Changes to a minibinder against N-acetyldiaminobutyrate dehydratase

The target is N-acetyldiaminobutyrate dehydratase from Rhodobacterales.

Target sequence: MPDTGLSPVTVIDSRFTRKPLPLVRGAGQAFAVLYPENGAEYRTFNVIELTPGDVTRDLSHAEECVYYIESGSGLIRDLSDDAPQDLVEGSMIHIGVGDSYRLEAGDAGMRLIGGCVPVDPALYDLTEEEGSPA

Starting binder: QRPSRYSAADYPKGKPAVFRLDTLEDLRDFIRFIRAYSADDPGRAAYFTLFAIPEFLERMRRRAAQ

The predicted pose of the binder on its target:
């Protein structure tokens, strides 16, 4: 393969290239598609897939974050006052710097896409929750 | 009554915000909010705004087909 010294456009197929993220309490999963290890310095792209009744771990970010509800329904719980807000397909969630939240799936589960911009590197170094059910 | 209160100044600080993109007015309110909240980083505001527009248009297209 010739090396032209120019980086090619990168195509990431999330079916085959993904980094697991330890965000889900339950049978679902979360993973990164565009993240620091594969070149993300600014924009990121994560997927959170919650099966019925799943919740995420408690979350907070050092950077501004947006998620879109691609399918299903549930709620986002504001952990500062335990207040819920309903989520349906087409809901858009804005999470400001330091906002503390948990996503809780309804009876049909819930799939979200989004992420922080700029990148919050700490998200991609998470291990299983400390002090939470293992 | 449709207030234009989705600016960052009108949202309680420290709380997640949920937007329902059901109407064109909803989309305009979301864009206003994001531009105000991300005023110090136009690239972030642009990314979030451009992400929302295709999803809104697809939702409107699906409803019109019903």
């Amino acid at each position: 393969m010739p090396d032209t010294g120019l980086s090619p456009v990168t195509v990431i197929d999330s079916r085959f290239t993904r980094k697991p993220l330890p965000l889900v309490r339950g049978a679902g999963q979360a993973f990164a598609v565009l993240y620091p290890e594969n070149g993300a310095e600014y924009r990121t792209f994560n997927v959170i897939e919650l099966t019925p009744g799943d919740v995420t771990r408690d979350l907070s970010h050092a950077e501004e974050c947006v998620y879109y509800i691609e399918s299903g329904s549930g709620l986002i719980r504001d952990l500062s006052d335990d207040a819920p807000q309903d989520l349906v397909e087409g809901s858009m969630i804005h999470i400001g710097v330091g906002d503390s939240y948990r996503l809780e799936a309804g009876d049909a589960g819930m799939r979200l896409i989004g992420g922080c911009v700029p990148v919050d590197p700490a998200l991609y170094d998470l291990t299983e929750e400390e002090g939470s059910p293992a | 009554q449709r207030p234009s209160r989705y600016s960052a100044a009108d949202y309680p600080k420290g709380k997640p915000a949920v937007f329902r993109l059901d109407t064109l007015e909803d989309l305009r309110d979301f864009i206003r909010f994001i531009r105000a909240y991300s005023a110090d980083d136009p690239g972030r505001a642009a990314y979030f705004t451009l992400f929302a527009i295709p999803e809104f248009l697809e939702r409107m297209r699906r409803r019109a087909a019903q």

Nothing here was measured: all structures and effects on binding are computed predictions.

1. Q: What does Gly14Leu + Phe30Tyr + Tyr47Trp do to the starting binder, our running best?

A: The mutant is predicted to be harmless, with no real gain, and is set aside. Gly14, in a loop, only grazes the target, and leucine finds no lasting contact. In the first helix, Tyr30 packs against target Met92 as phenylalanine did. In the second, Trp47 keeps tyrosine's contacts with target Arg43 and Val117 and adds a hydrogen bond to the Thr44 backbone. Elsewhere, a hydrogen bond to target Glu64 passes from binder Ser38 to Tyr37, and packing around target His94 shifts. Gains and losses may cancel.

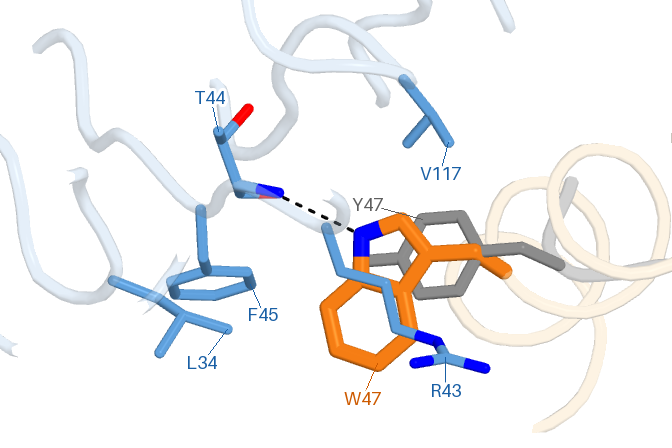
Tyr47Trp beside target Arg43, Thr44 and Val117, with the old side chain gray, the new one orange and target residues blue. Throughout, dashed lines are the polar contacts of just the one model drawn; the text goes by what most predictions agree on, which may be fewer bonds.

2. Q: How does Arg44Lys, in the binder's second helix, fare?

A: This change is predicted to be harmful. Arg44 forms a salt bridge with target Glu64, packs against Glu64 and Val117, and hydrogen-bonds through the backbone with target Tyr42. With lysine, the binder has no reliable placement. Positive charge alone seems insufficient, perhaps because arginine's longer reach and flat guanidinium group serve both pairing and packing.

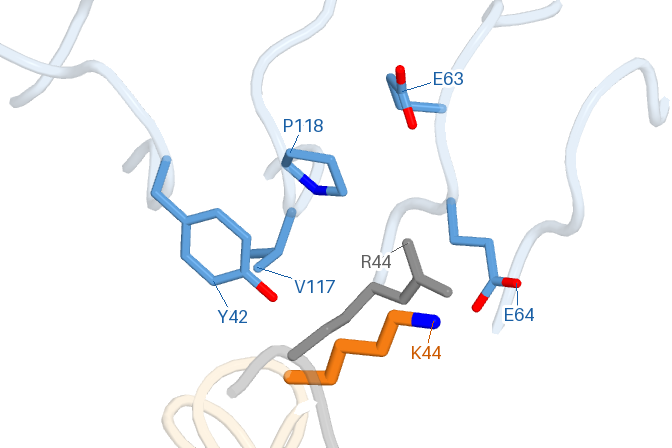
Arg44Lys with target Tyr42, Glu64 and Val117.

3. Q: What follows from Lys15Met + Phe48Tyr + Ala52Val?

A: Together they are predicted to be harmful, and the bound arrangement becomes uncertain. Loop residue Lys15 makes salt bridges with target Asp78 and Asp81, which neutral methionine cannot form. In the second helix, Phe48 lies against target Glu64, Cys65, Val66 and Val117, where an added hydroxyl might lack room or a partner. Ala52 just brushes target Met92, and valine is less comfortable in a helix. Any of the three could be responsible.

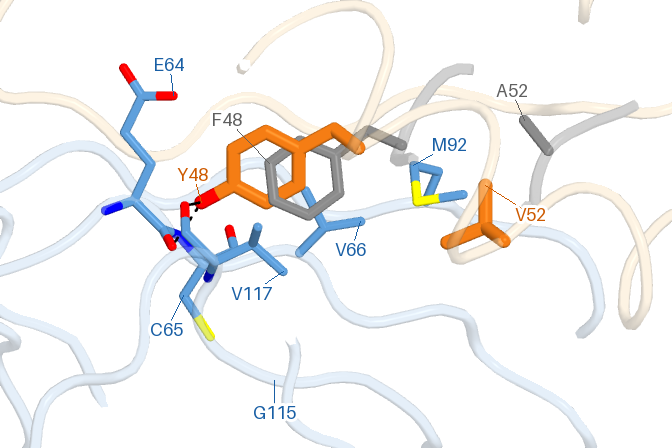
Phe48Tyr and Ala52Val near target Glu64, Cys65, Val66, Met92 and Val117.

4. Q: What happens with Val18Tyr, in the binder's strand?

A: The prediction is that it is harmful. Val18 packs against target Gln85 and Leu87, between two binder residues that hydrogen-bond to the target's backbone. The tyrosine mutant cannot be positioned with confidence. Compact, branched valine suits a strand, and a large ring may not fit while the two backbones stay paired.

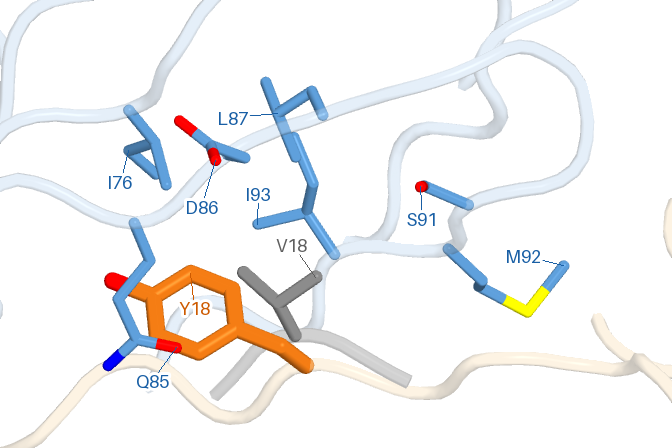
Val18Tyr among target Ile76, Gln85, Leu87 and Ile93.

5. Q: What is the effect of Tyr37Glu, in the first helix?

A: Glutamate here is predicted to be harmful. Tyr37 rests against target Glu64, His94 and Gly96, whereas the mutant yields no dependable complex. The change replaces a largely nonpolar side chain with a negative charge near the target's own Glu64, so repulsion and poorer packing are plausible causes.

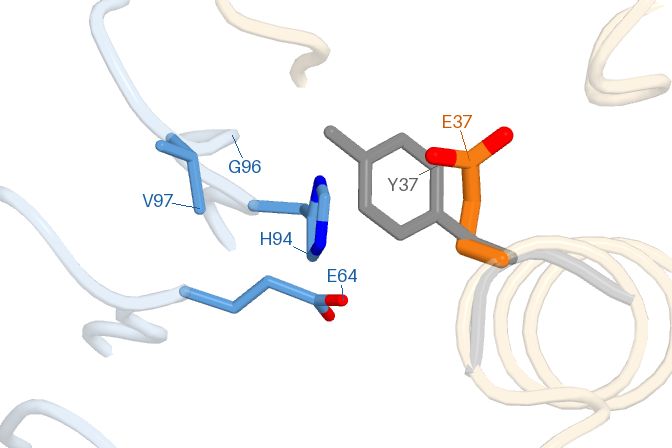
Tyr37Glu with target Glu64, His94 and Gly96.

6. Q: How does Phe30Leu compare with the running best?

A: It is predicted to be harmful. From the first helix, Phe30 packs against target Met92, but with leucine the docking is uncertain. Since tyrosine kept this contact in mutant 1, the position may need an aromatic ring, either to reach the methionine or to fill the binder's own core.

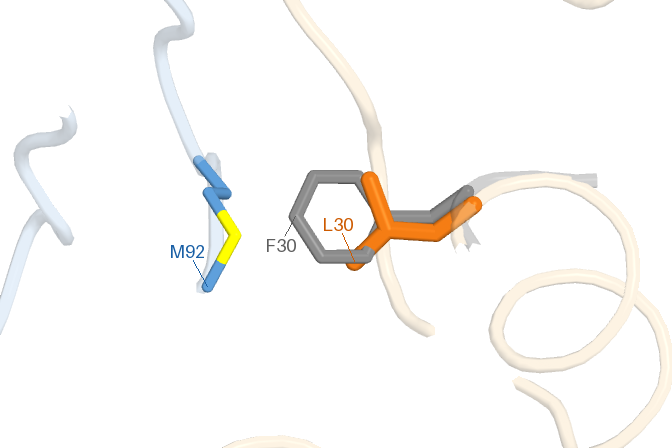
Phe30Leu next to target Met92.

7. Q: What comes of Arg20His + Tyr37Glu + Arg59Trp?

A: The combination is predicted to be harmful, with no trustworthy bound structure. Arg20, just past the binder's strand, packs against target Val88. Arg59, in the second helix, lies on target Glu89 and Gly90 and hydrogen-bonds to the Glu89 backbone. Both give way to rings of very different shape. However, Tyr37Glu is unfavorable by itself, so this mutant says little about the other two changes.

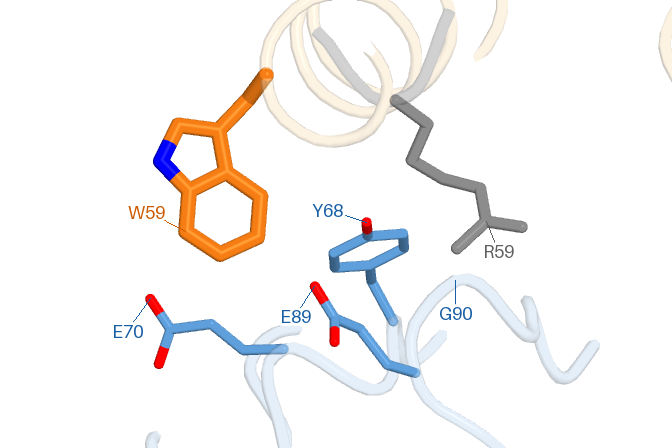
Arg59Trp, overlaid on the running best's pose, with target Tyr68, Glu89 and Gly90.

8. Q: And Lys15Met + Leu21Lys + Tyr37Trp?

A: These changes are predicted to be harmful as a set, leaving the binder's position unresolved. Met15 again gives up the salt bridges to target Asp78 and Asp81. Lys21 puts a charge where a loop leucine packs against nonpolar target Met92, and Trp37 brings more bulk toward target Glu64 and His94. Lys15Met is shared with mutant 3, which makes it a suspect, but it is never tested alone.

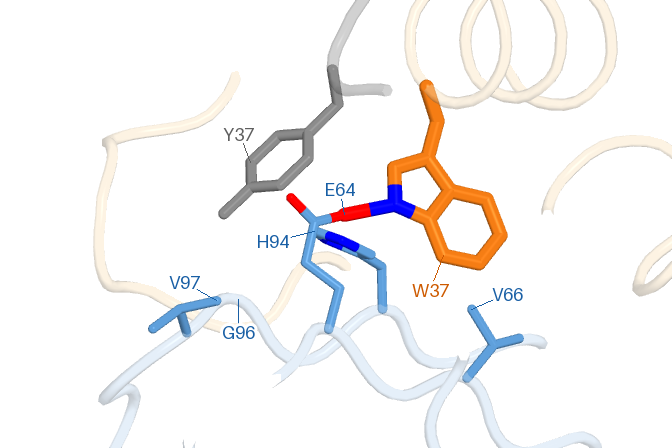
Tyr37Trp near target Glu64, His94 and Gly96.

9. Q: What does Ala17Pro + Phe48Arg + Arg59Leu do?

A: The mutant is predicted to be very harmful, and no convincing complex emerges. Ala17, in the binder's strand, hydrogen-bonds backbone to backbone with target His94; proline lacks an amide hydrogen and tends to break such pairing. Arg48 brings charge to the largely nonpolar patch around target Val66 and Val117. Leu59 has no side-chain donor for the target's Glu89 backbone. Their separate costs are unknown.

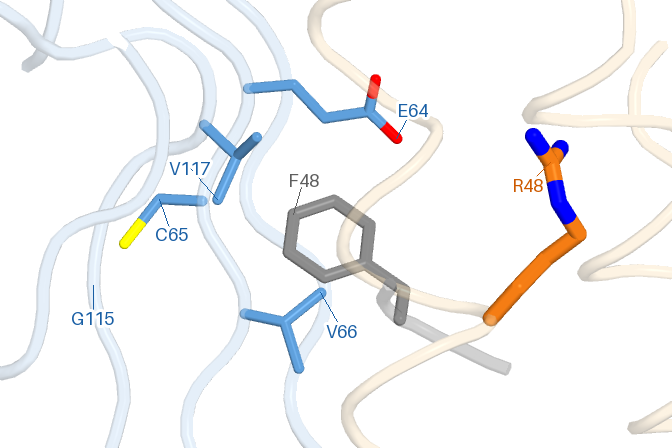
Phe48Arg, superimposed on the running best's pose, with target Glu64, Cys65, Val66 and Val117.

10. Q: What about Phe19Met, in the binder's strand?

A: Methionine is predicted to be harmful here, and the binder's placement becomes doubtful. Phe19 pairs its backbone with that of target Met92. Methionine could make the same hydrogen bonding, so that contact does not explain the result. The phenyl ring may help hold the strand in position.

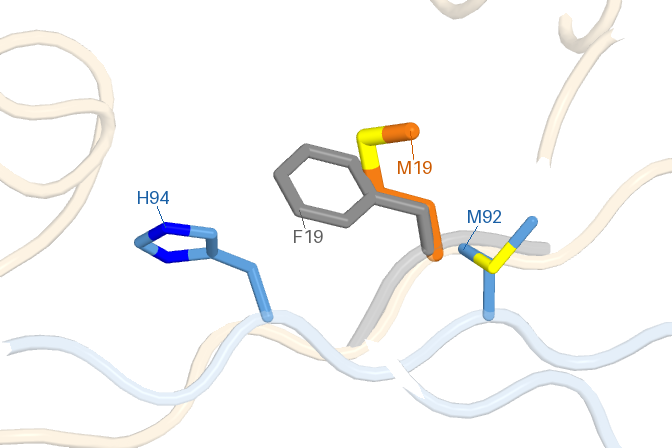
Phe19Met with target Met92 and His94.

11. Q: How does Arg59Asn, in the second helix, turn out?

A: It is predicted to be helpful and becomes the running best. Arginine lay on target Glu89 and Gly90, bonding to the Glu89 backbone. Asparagine instead packs against target Tyr68 and Gly90 and hydrogen-bonds to Tyr68 and the Gly90 backbone. Binder Glu55 also gains packing on target Met92, and binder Arg62 on target Glu89. A short amide that both donates and accepts hydrogen bonds appears to let the helix settle more snugly.

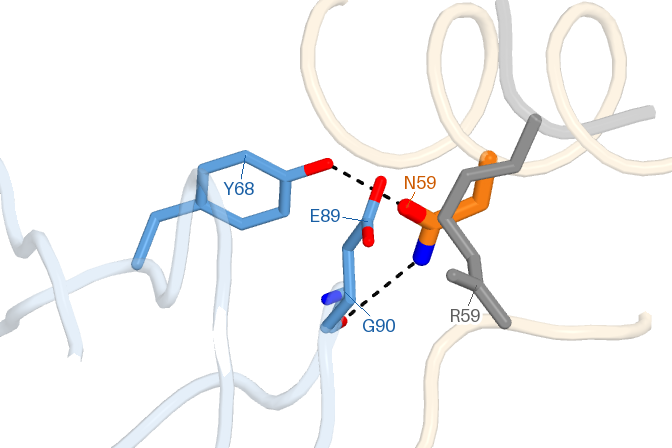
Arg59Asn with target Tyr68, Glu89 and Gly90.

12. Q: With Asn59 in place, what does Phe19Trp do?

A: The change is predicted to be very harmful. The backbone pairing between binder position 19 and target Met92 can no longer be confirmed, because the whole complex is uncertain. Aromatic character is apparently not enough, and the larger indole may crowd a space that suits a phenyl ring.

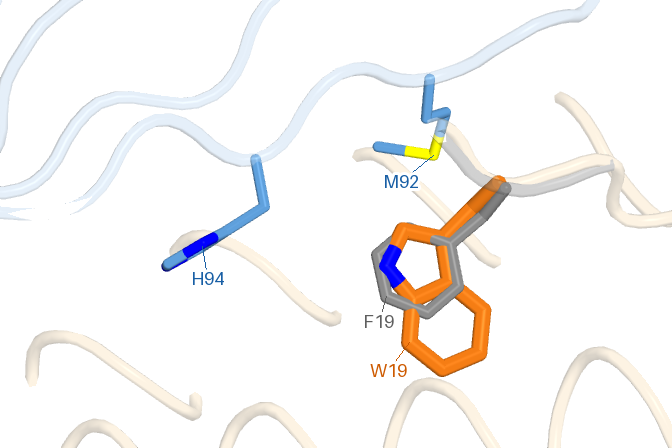
Phe19Trp beside target Met92 and His94.

13. Q: And Phe19Ile?

A: Isoleucine, too, is predicted to be very harmful, giving no credible placement against target Met92. It is hydrophobic and normally favors strands, so neither property seems sufficient. With a flexible, a larger and a branched replacement all faring poorly, phenylalanine's particular shape probably matters, perhaps for the binder's own fold.

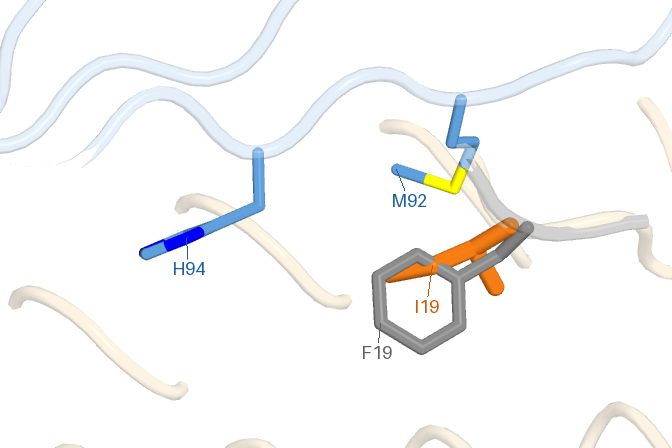
Phe19Ile near target Met92 and His94.

14. Q: What is the result of Ala17Phe, in the same strand?

A: The prediction is that it is very harmful. Ala17 pairs with the backbone of target His94, while the mutant has no well-defined bound position. Unlike proline, phenylalanine keeps its amide hydrogen, so the likelier trouble is bulk where the two chains come close.

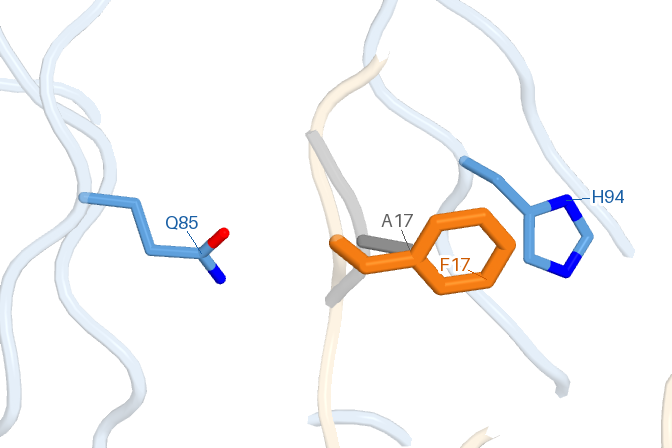
Ala17Phe with target Gln85 and His94.

15. Q: How does Glu55Met, in the second helix, fare?

A: This mutant is predicted to be very helpful and takes over as the running best. Glu55 packs against target Tyr68 and Met92, and methionine touches the same pair. The partners stay the same, so the gain probably comes from chemistry. Pressing a carboxylate against an aromatic ring and a thioether costs it favorable contact with water, whereas flexible, nonpolar methionine suits both neighbors.

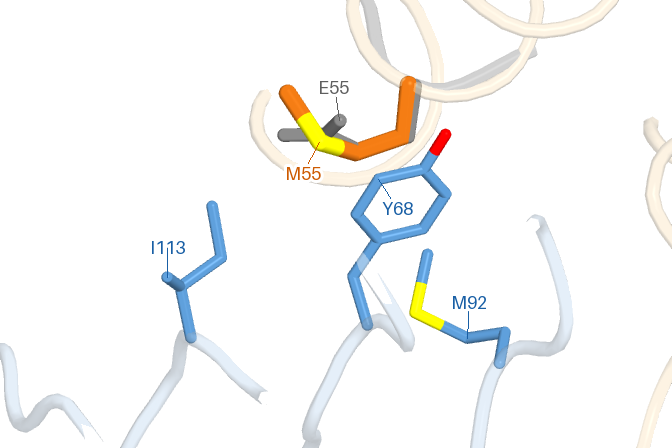
Glu55Met with target Tyr68, Met92 and Ile113.

16. Q: What does Tyr37Met + Pro54Asp + Leu57Arg do to the running best?

A: The three together are predicted to be helpful, and all are carried forward. Tyr37 packed against target Glu64, His94 and Gly96 and, in the running best, hydrogen-bonded to the target's Val97 backbone. Met37 keeps only the His94 contact, and binder Ile34 loses its own contact with that histidine. Positions 54 and 57 have no lasting target contact before or after.

The contacts therefore do not explain the gain. Removing a proline from the second helix and making its surface more polar might benefit the binder itself, but no single change can be credited.

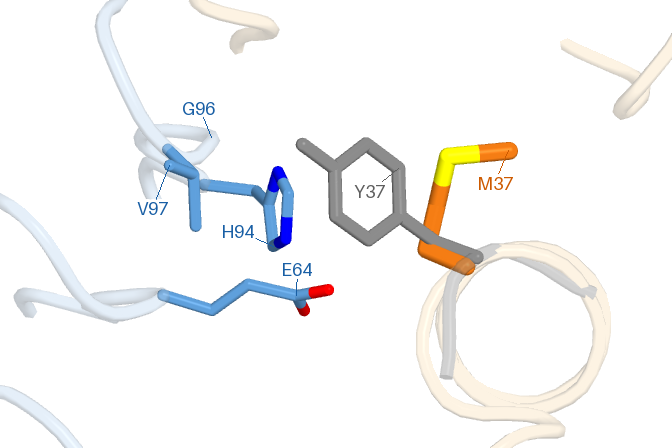
Tyr37Met with target Glu64, His94, Gly96 and Val97.

17. Q: What follows from Ala17Gly + Arg20Glu + Asp41Pro?

A: This mutant is predicted to be harmful and is dropped. Gly17 retains the backbone pairing with target His94. Glu20 trades packing on target Val88 for a hydrogen bond to Ser91. In the loop between the helices, Pro41 packs against target Pro118, but aspartate's hydrogen bond to target Tyr42 is gone. Binder Arg44 gains a salt bridge with target Glu63. The new contacts may fail to repay those lost, or glycine may loosen the strand.

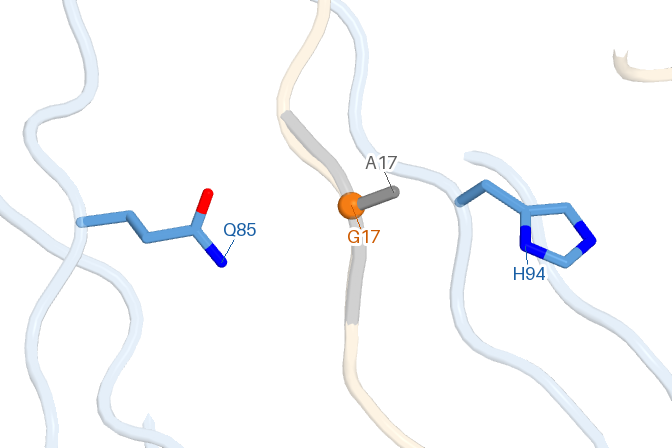
Ala17Gly with target Gln85 and His94.

18. Q: What is the effect of Leu21Phe, in the loop after the strand?

A: Phenylalanine is predicted to be harmful here. Both side chains pack against target Met92, so the contacts offer no clear explanation. Binder Phe30, Phe51 and Met55 also gather around that methionine, and another rigid ring may fit less comfortably than leucine.

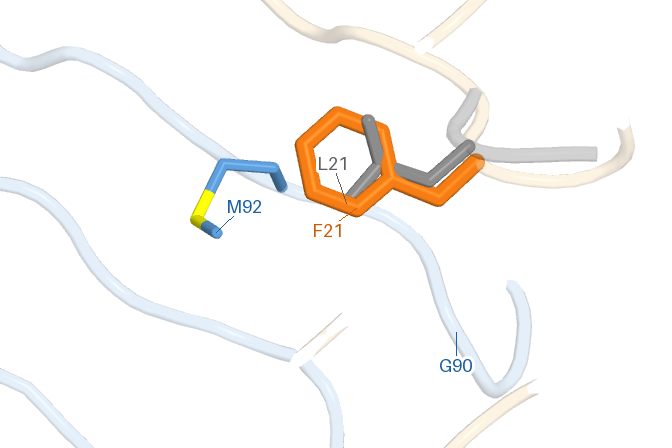
Leu21Phe with target Gly90 and Met92.

19. Q: What happens with Phe19Ile + Arg44Val + Phe51Arg?

A: The set is predicted to be very harmful, with no reliable model of the complex. Phe19Ile is already very unfavorable alone. Val44 cannot form the salt bridge with target Glu64. Phe51, in the second helix, covers target Val66, Tyr68, Met92 and Ile113, a hydrophobic patch where arginine's charge would probably be poorly accommodated. How much these two changes add is unknown.

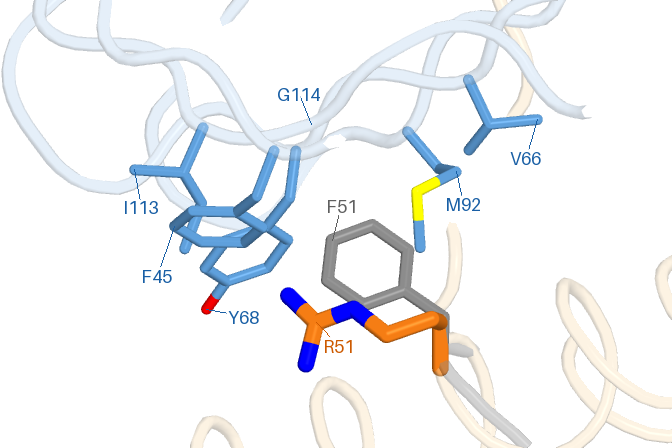
Phe51Arg, overlaid on the running best's pose, with target Val66, Tyr68, Met92 and Ile113.

The best design overall is mutant 16, which carries Tyr37Met + Pro54Asp + Glu55Met + Leu57Arg + Arg59Asn. It is predicted to bind far better than the starting binder, and its interface is modelled with confidence.

Final binder: QRPSRYSAADYPKGKPAVFRLDTLEDLRDFIRFIRAMSADDPGRAAYFTLFAIDMFRENMRRRAAQ

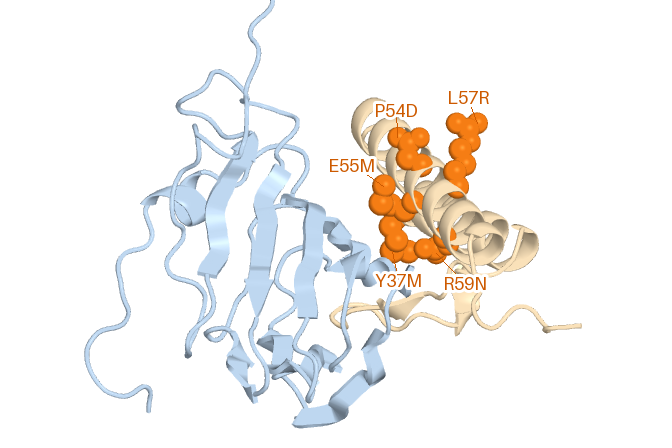
The final complex, with the target pale blue, the binder pale orange and side chains that differ from the start shown as orange spheres.

For this target, the predictions favor a binder strand that pairs with the target's backbone at Met92 and His94. That strand does best with small Ala17, compact Val18 and Phe19, whose three replacements all fare poorly.

They also favor nonpolar cover over the target's sheet around Val66, Tyr68, Met92 and Ile113. The binder supplies leucine at 21, aromatic rings at 30, 48 and 51, and methionine at 55, the change with the largest predicted gain. Binder position 37 accepts methionine against target His94, at least alongside Asp54 and Arg57.

Around that patch, the predictions favor polar groups of suitable reach: binder Asn59 for target Tyr68 and Gly90, and binder Arg44 for target Glu64. The best design also keeps salt bridges from binder Lys15 to target Asp78 and Asp81, and from binder Arg62 to target Glu89, though neither residue is tested alone.

The predictions argue against large rings at binder positions 17, 18 and 21, leucine at 30, lysine at 44, and glutamate at 37 or 55. Charge on the nonpolar patch and proline in the strand also look risky, although those mutants carry other changes too.